Mutating a Nanobody Against a Clostridiaceae Putative Nucleotidyltransferase

The target, a putative nucleotidyltransferase from Clostridiaceae, had the sequence: MQDYVLNEIKEIAIKYEVEKVVLFGSRARGDHSETSDYDIAIFEKDLSLISKTLLCSDIEEIHTLKKIDVVFVNKDLNDKVMENIKNEGVVIYEQARNQTD

The starting nanobody had the sequence: QVQLVESGGGLVQAGGSLRLSCAASGYTSSINFMGWYRQAPGKERELVAGISSKGGRTYYADSVKGRFTISRDNAKNTVYLQMNSLKPEDTAVYYCAAWRRLSPDPAYWGQGTQVTVSS

Predicted complex (target, then binder):
């Protein structure tokens, strides 16, 4: 993947040790324009509120004019957004598992 | 190198207000987030409020929500903490802190300013 914005998001995800990052929406489907938003879903288990705030602050500093919409996936996030993530999402980062069982 | 200089602390009666300022100087382009910790005698230091460099993200501890407001003036590299409806429990040394990009812990600290709230 040669997208500058997505590469920057991947570096941020690694630093904050999130479990998985999924691109969804029009850019994942491939029907986007150059000006389309980035729709980003972050899967994490135990990030504190301040860590989530710092993560979003780092995304805000990515050198782009395009809007980056971030959602944190949890058990209360359902409806259309979860459906879009599941059906059309593209995984751009996922933590390696440390356990074999 | 970044230097953080706090001002605005003092003695105030319960229910009163104070405004803290933190001016950043030096290599400030490295800073992504600034905020305020406080430490009362015999207590651990706690983060009370913070704001991103672009101002789009804020953090407030539950104990100060609705009473404290953080803001920034990017032209002056200065962050403000407006403290309203002060309580004796807010008595502490308040420290300005600044974070570099991709860092979960502050890289720079101010010297602290005393806030004392009398009943």
């Amino acid at each position: 993947m040669q997208d500058y914005v997505l590469n920057e998001i991947k570096e941020i995800a690694i630093k904050y040790e999130v479990e998985k990052v999924v691109l969804f929406g029009s850019r994942a489907r491939g029907d986007h324009s150059e000006t389309s938003d980035y729709d980003i879903a972050i899967f994490e288990k135990d990030l504190s509120l301040i860590s989530k705030t710092l993560l979003c602050s780092d995304i805000e500093e990515i050198h782009t004019l395009k809007k980056i919409d971030v959602v944190f996936v949890n058990k209360d996030l359902n409806d259309k957004v979860m459906e879009n993530i599941k059906n059309e999402g593209v995984v751009i980062y996922e933590q390696a598992r440390n356990q074999t069982d | 190198q970044v230097q953080l200089v706090e001002s605005g602390g003092g003695l105030v009666q319960a229910g009163g207000s104070l405004r803290l300022s933190c001016a950043a100087s030096g290599y400030t382009s490295s800073i992504n987030f600034m905020g305020w910790y406080r430490q009362a005698p015999g207590k651990e230091r706690e983060l009370v409020a913070g704001i991103s460099s672009k101002g789009g993200r804020t953090y407030y501890a539950d104990s100060v929500k609705g009473r404290f407001t953080i803001s920034r003036d990017n032209a002056k590299n200065t962050v403000y903490l407006q403290m309203n409806s002060l309580k004796p429990e807010d008595t502490a040394v308040y420290y300005c802190a600044a974070w570099r990009r991709l860092s979960p812990d502050p890289a720079y600290w101010g010297q602290g300013t005393q806030v004392t709230v009398s009943s």

The site was helical, with hydrophobic target residues (I12, L49, I50, L54) and acidic ones (E8, E11, D58, E60, E61). Numbering runs sequentially along each chain, without an antibody scheme, and all mutations were in the binder. Every structure and effect on binding was computed from a predicted interface, not measured. Each mutant was compared with the parent sequence, the best design up to that point.

The first mutant combined F33→R in CDR1 with Y59→M in CDR2. F33 had rested on target I50, T53 and L54, and Y59 on target L49 and I50. In silico, the pair lowered affinity sharply. No reliable pose emerged, perhaps because a charge had entered a largely nonpolar patch.

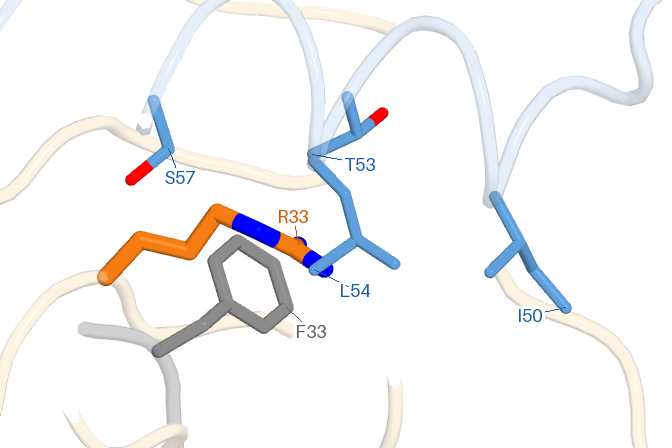
F33→R near target I50, T53 and L54, with the old side chain gray, the new one orange and target residues blue. Throughout, dashed lines are the polar contacts of just the one model drawn; the text goes by what most predictions agree on, which may be fewer bonds.

S52→L in CDR2 was paired with L102→G in CDR3. S52 had contacted target S57 and hydrogen-bonded to E60, while L102 lay against target I12 and K15, its backbone bonded to D58. This mutant was a heavy loser for predicted binding. It could not be placed confidently, and either crowding at 52 or lost packing at 102 could have been responsible.

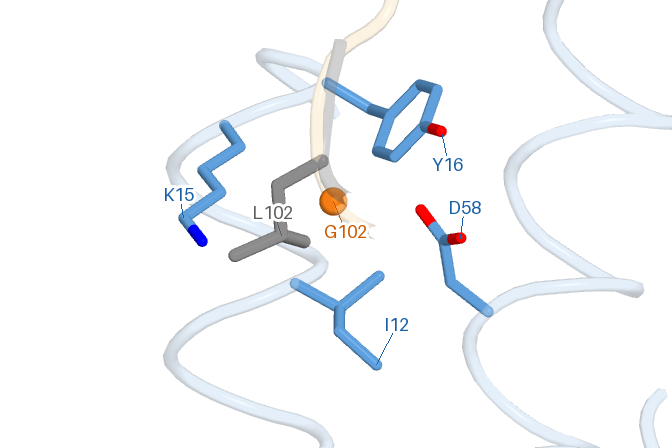
L102→G near target I12, K15 and D58.

S52→N changed the same serine alone. The predicted result was neutral. Asparagine only grazed target S57 and E60, but binder S53 gained a hydrogen bond to target E61 and binder R57 a salt bridge to target E60, possibly compensating.

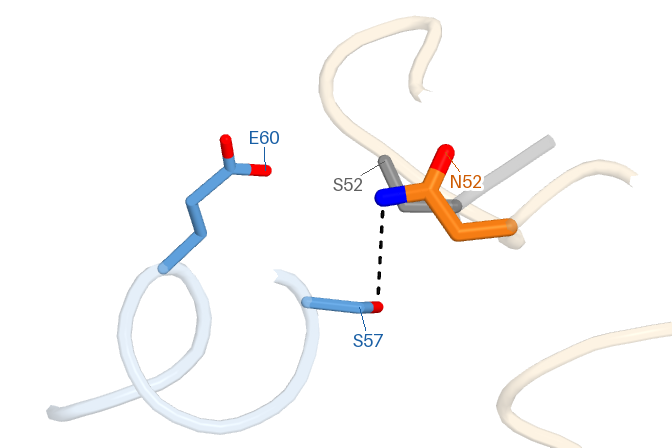
S52→N near target S57 and E60.

F33→I came with G56→W, which replaced a CDR2 glycine that hardly reached target E60. The computed outcome was a large loss, with no dependable pose. Isoleucine may have covered the patch under F33 poorly, or tryptophan may have strained the loop.

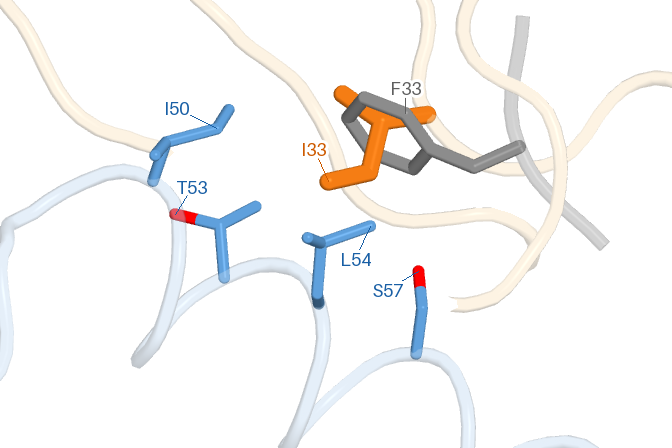
F33→I near target I50, T53 and L54.

R101→M removed a CDR3 arginine that formed a salt bridge with target E8. The mutant was predicted to bind more loosely. Methionine settled against target D58 and E61, whose charges it could not complement, and binder K54 lost its packing on target E61.

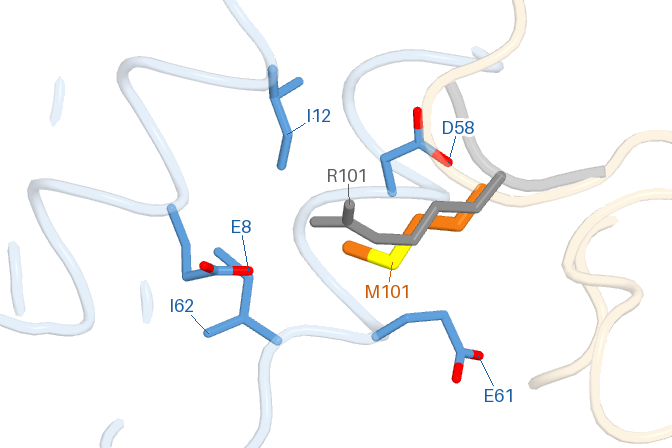
R101→M near target E8, D58 and E61.

S52→A removed the hydroxyl near target E60, while S103→T altered a CDR3 residue that brushed target Y16 and L54. With both introduced, modelled binding declined. T103 remained peripheral. The hydrogen bond at 52 and binder K54's packing on target E61 disappeared, which binder R57's new salt bridge to target E60 apparently did not offset.

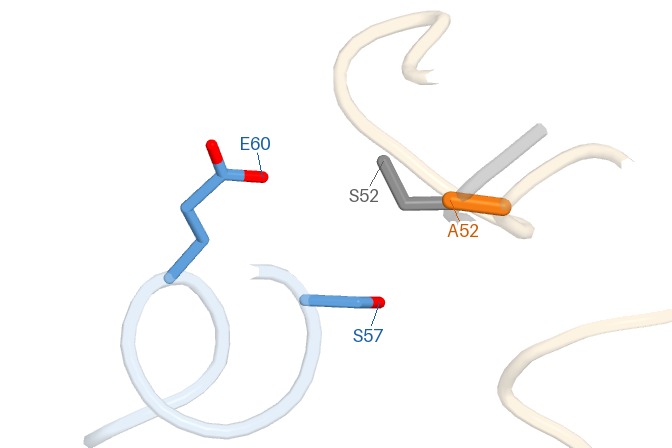
S52→A near target S57 and E60.

L102→R replaced the leucine lying against target I12 and K15. In silico, it raised affinity. Arginine kept the I12 contact and the backbone bond to target D58, and added salt bridges to target E8 and E11. Binder R101 switched from target E8 to E61, and binder R57 paired with target E60 as binder S52 let go of it. Arginine probably suited the position because its stem could pack while its tip reached acids. This mutant became the parent sequence.

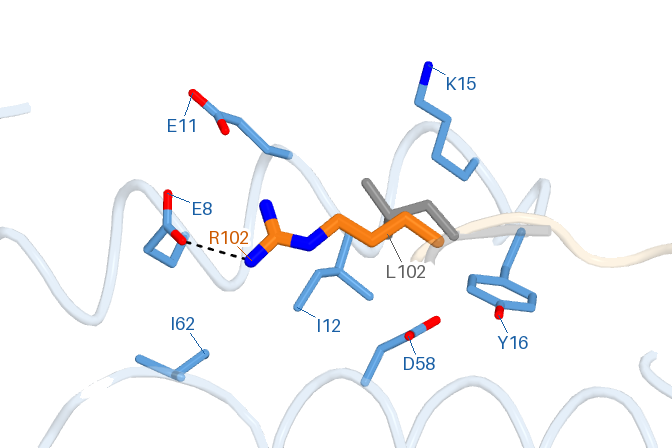
L102→R near target E8, E11, I12 and D58.

R102→F exchanged that arginine, alongside S53→L at a CDR2 serine with little target contact. The pair was a loser for predicted binding. L53 found no stable partner. F102 lay on target I12, K15 and D58 and kept the backbone bond, so the missing salt bridges were the likelier cause.

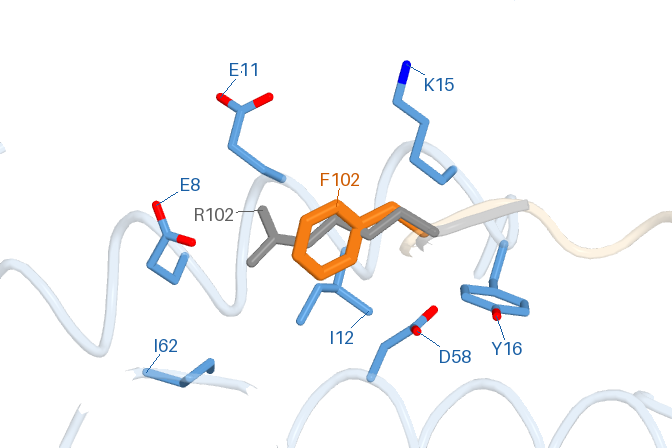
R102→F near target E8, E11, I12 and K15.

Y59→L replaced the tyrosine on target L49 and I50, and S103→N the serine skirting target Y16, L54 and D58. Together they gave a predicted improvement. L59 contacted target I50 and T53, binder W99 gained contact with target I50, and N103 stayed marginal. Closer nonpolar packing was a plausible reason, though neither mutation was tested alone. Both were carried forward.

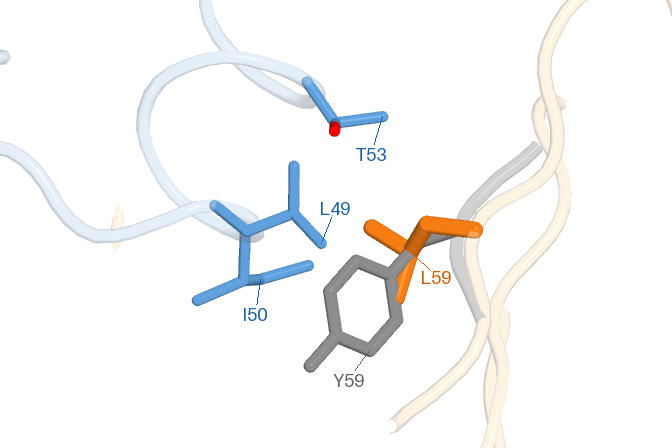
Y59→L near target L49, I50 and T53.

N32→F in CDR1 replaced a hydrogen-bond partner of target D58, and S53→L was tried again at a position now without lasting target contact. The computed outcome was a gain. F32 spread across target L54, S57, D58 and E61, while L53 remained unengaged. The ring's broad contact probably outweighed the lost hydrogen bond, although its effect was not isolated. Both mutations entered the parent sequence.

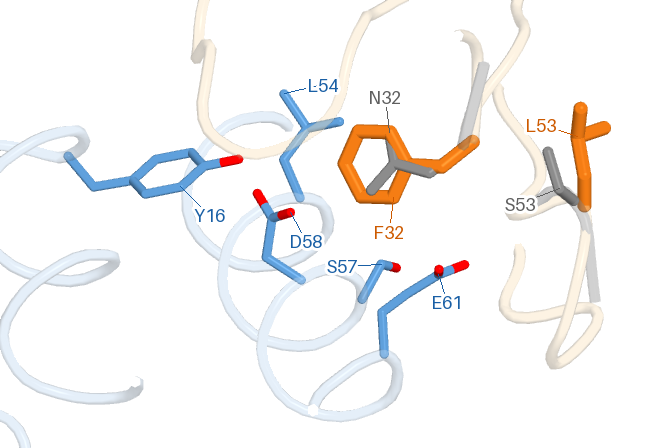
N32→F and S53→L, with target L54, S57, D58 and E61.

F33→D and L59→R placed charges at two positions that together covered target L49, I50, T53 and L54. The mutant was predicted to bind far more loosely and had no trustworthy pose. Burying charges against such a surface was probably costly.

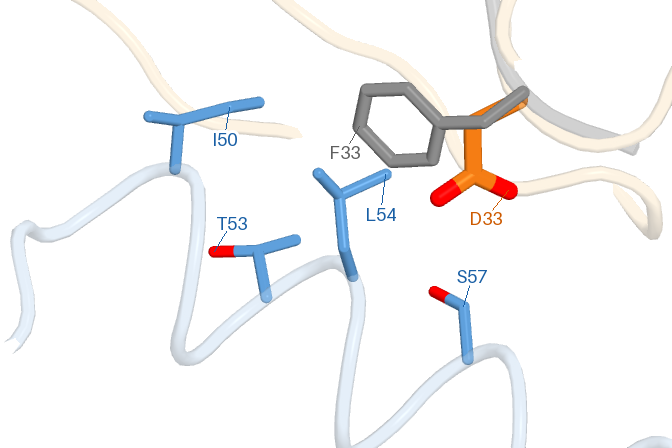
F33→D near target I50, T53 and L54, with the mutant overlaid on the earlier design's pose.

R102→W replaced the arginine that now bridged to target E8 and lay on I12. When it was introduced, modelled binding declined. Tryptophan contacted target I12 and K15 and retained the backbone bond to D58. As with phenylalanine, aromatic packing seemed a poor substitute for charge pairing.

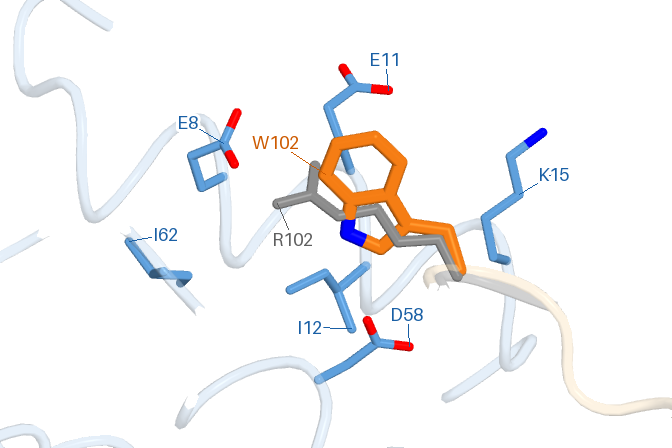
R102→W near target E8, I12 and K15.

S52→A was then tested alone, with the serine by now only grazing target S57. In silico, affinity was essentially unchanged. Alanine made the same faint contact, and the hydroxyl had no bond to the target left to lose. The parent sequence was retained.

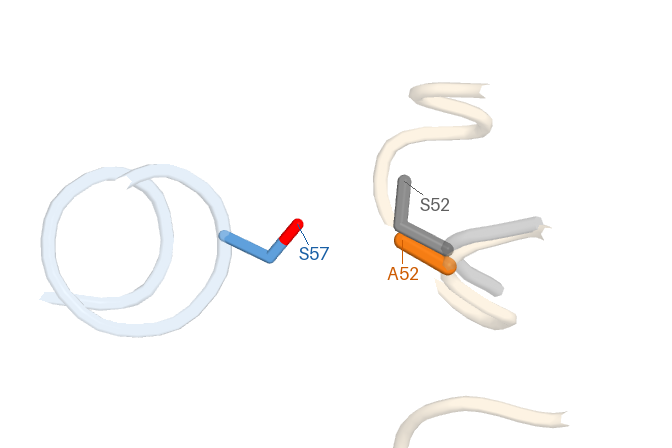
S52→A near target S57.

F33→D was combined with R101→D, replacing the ring on target I50, T53 and L54 and the arginine paired with target E61. The pair was a heavy loser for predicted binding, and the pose became uncertain. Lost packing and repulsion from the acidic surface could both have contributed.

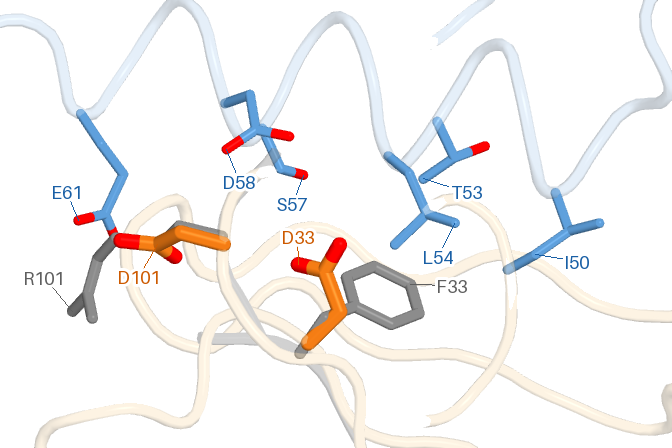
F33→D and R101→D near target I50, L54, D58 and E61, with the mutant overlaid on the earlier design's pose.

K54→H changed a CDR2 lysine resting against target E61. The predicted effect was neutral, and the mutation was not kept. Histidine scarcely reached E61, suggesting that this contact contributed little.

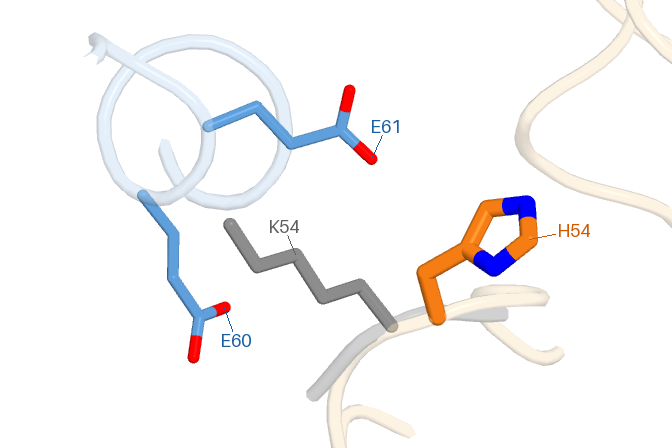
K54→H near target E60 and E61.

F32→K replaced the ring spanning target L54, S57, D58 and E61, and K54→Y the lysine beside target E61. The computed outcome was a large loss. Y54 preserved the E61 contact, but K32 only brushed that residue, pointing to lost packing at 32 as the likely cause.

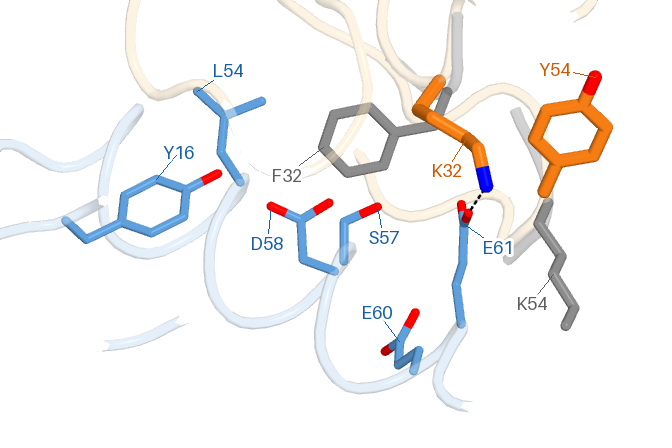
F32→K and K54→Y near target L54, S57, D58 and E61.

G55→H added a side chain to a CDR2 glycine at the fringe of target E60. The mutant was predicted to bind much like the parent sequence, which was retained. Histidine lay against E60 and hydrogen-bonded to its backbone, so the contacts did not explain the lack of gain.

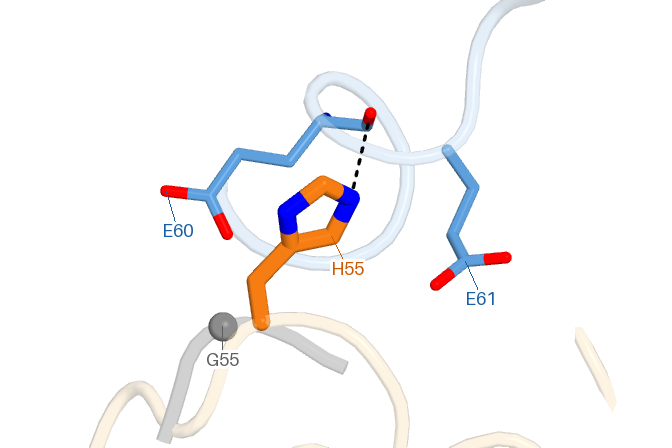
G55→H near target E60 and E61.

F33→R, on its own, replaced the ring on target I50, T53 and L54. Modelled binding declined steeply, and no convincing pose remained. This single mutation was therefore sufficient to disrupt the predicted interface, probably by trading nonpolar packing for a buried charge.

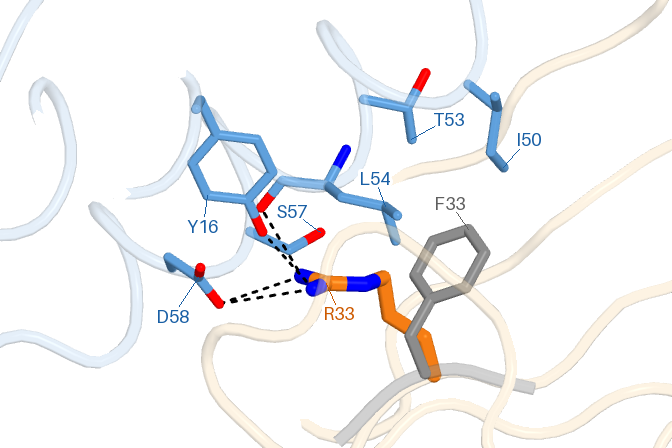
F33→R near target I50, T53 and L54.

F32→R replaced the neighboring ring over target L54, S57, D58 and E61, while P104→L replaced a CDR3 proline on target Y16. In silico, the pair lowered affinity. Yet R32 formed a salt bridge to target D58 and hydrogen bonds to Y16, S57 and the L54 backbone, and L104 contacted target K15 and Y16. The cost of stripping water from arginine, or a looser loop without proline, may have outweighed these additions.

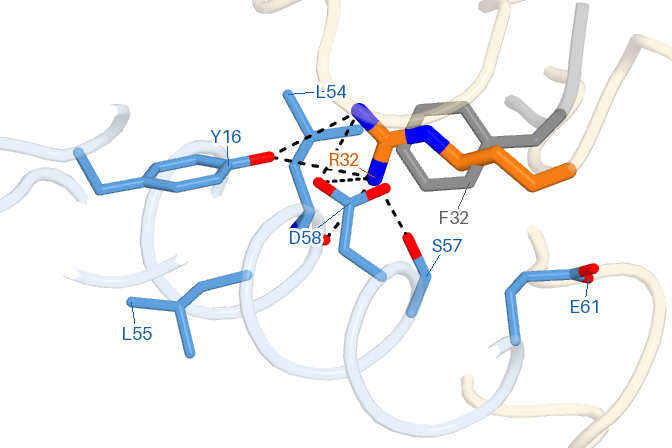
F32→R near target Y16, L54, S57 and D58.

The best design carried N32→F, S53→L, Y59→L, L102→R and S103→N. It had a confidently modelled interface and was predicted to bind far better than the starting nanobody.

Its sequence was: QVQLVESGGGLVQAGGSLRLSCAASGYTSSIFFMGWYRQAPGKERELVAGISLKGGRTLYADSVKGRFTISRDNAKNTVYLQMNSLKPEDTAVYYCAAWRRRNPDPAYWGQGTQVTVSS

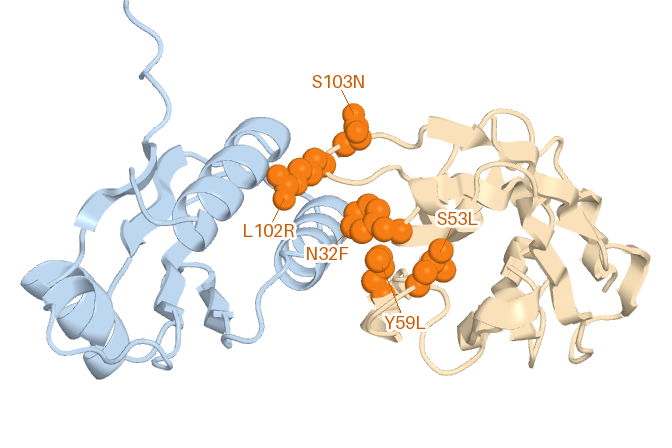
The final complex, with the target pale blue, the binder pale orange and side chains that differ from the start as orange spheres.

For this target, the predictions favored a hydrophobic core flanked by positive charge. Binder F33, L47, L59 and W99 covered the patch formed by target L49, I50, T53 and L54, and F32 extended that packing toward target D58 and E61. Around them, binder R57, R101 and R102 paired with target E60, E61 and E8, respectively, with R102 also resting on target I12 and bonding through its backbone to D58. Binder positions 52, 54 and 55 tolerated the single substitutions tried, without benefit.

The predictions argued against replacing F33, since every mutant that did so lost its pose, and against removing the arginine at 101 or 102. Both mutants with a positive charge at 32 also fell behind, though each carried a second mutation. Basic side chains were thus favored where they could reach the acidic rim, and nonpolar ones over the center.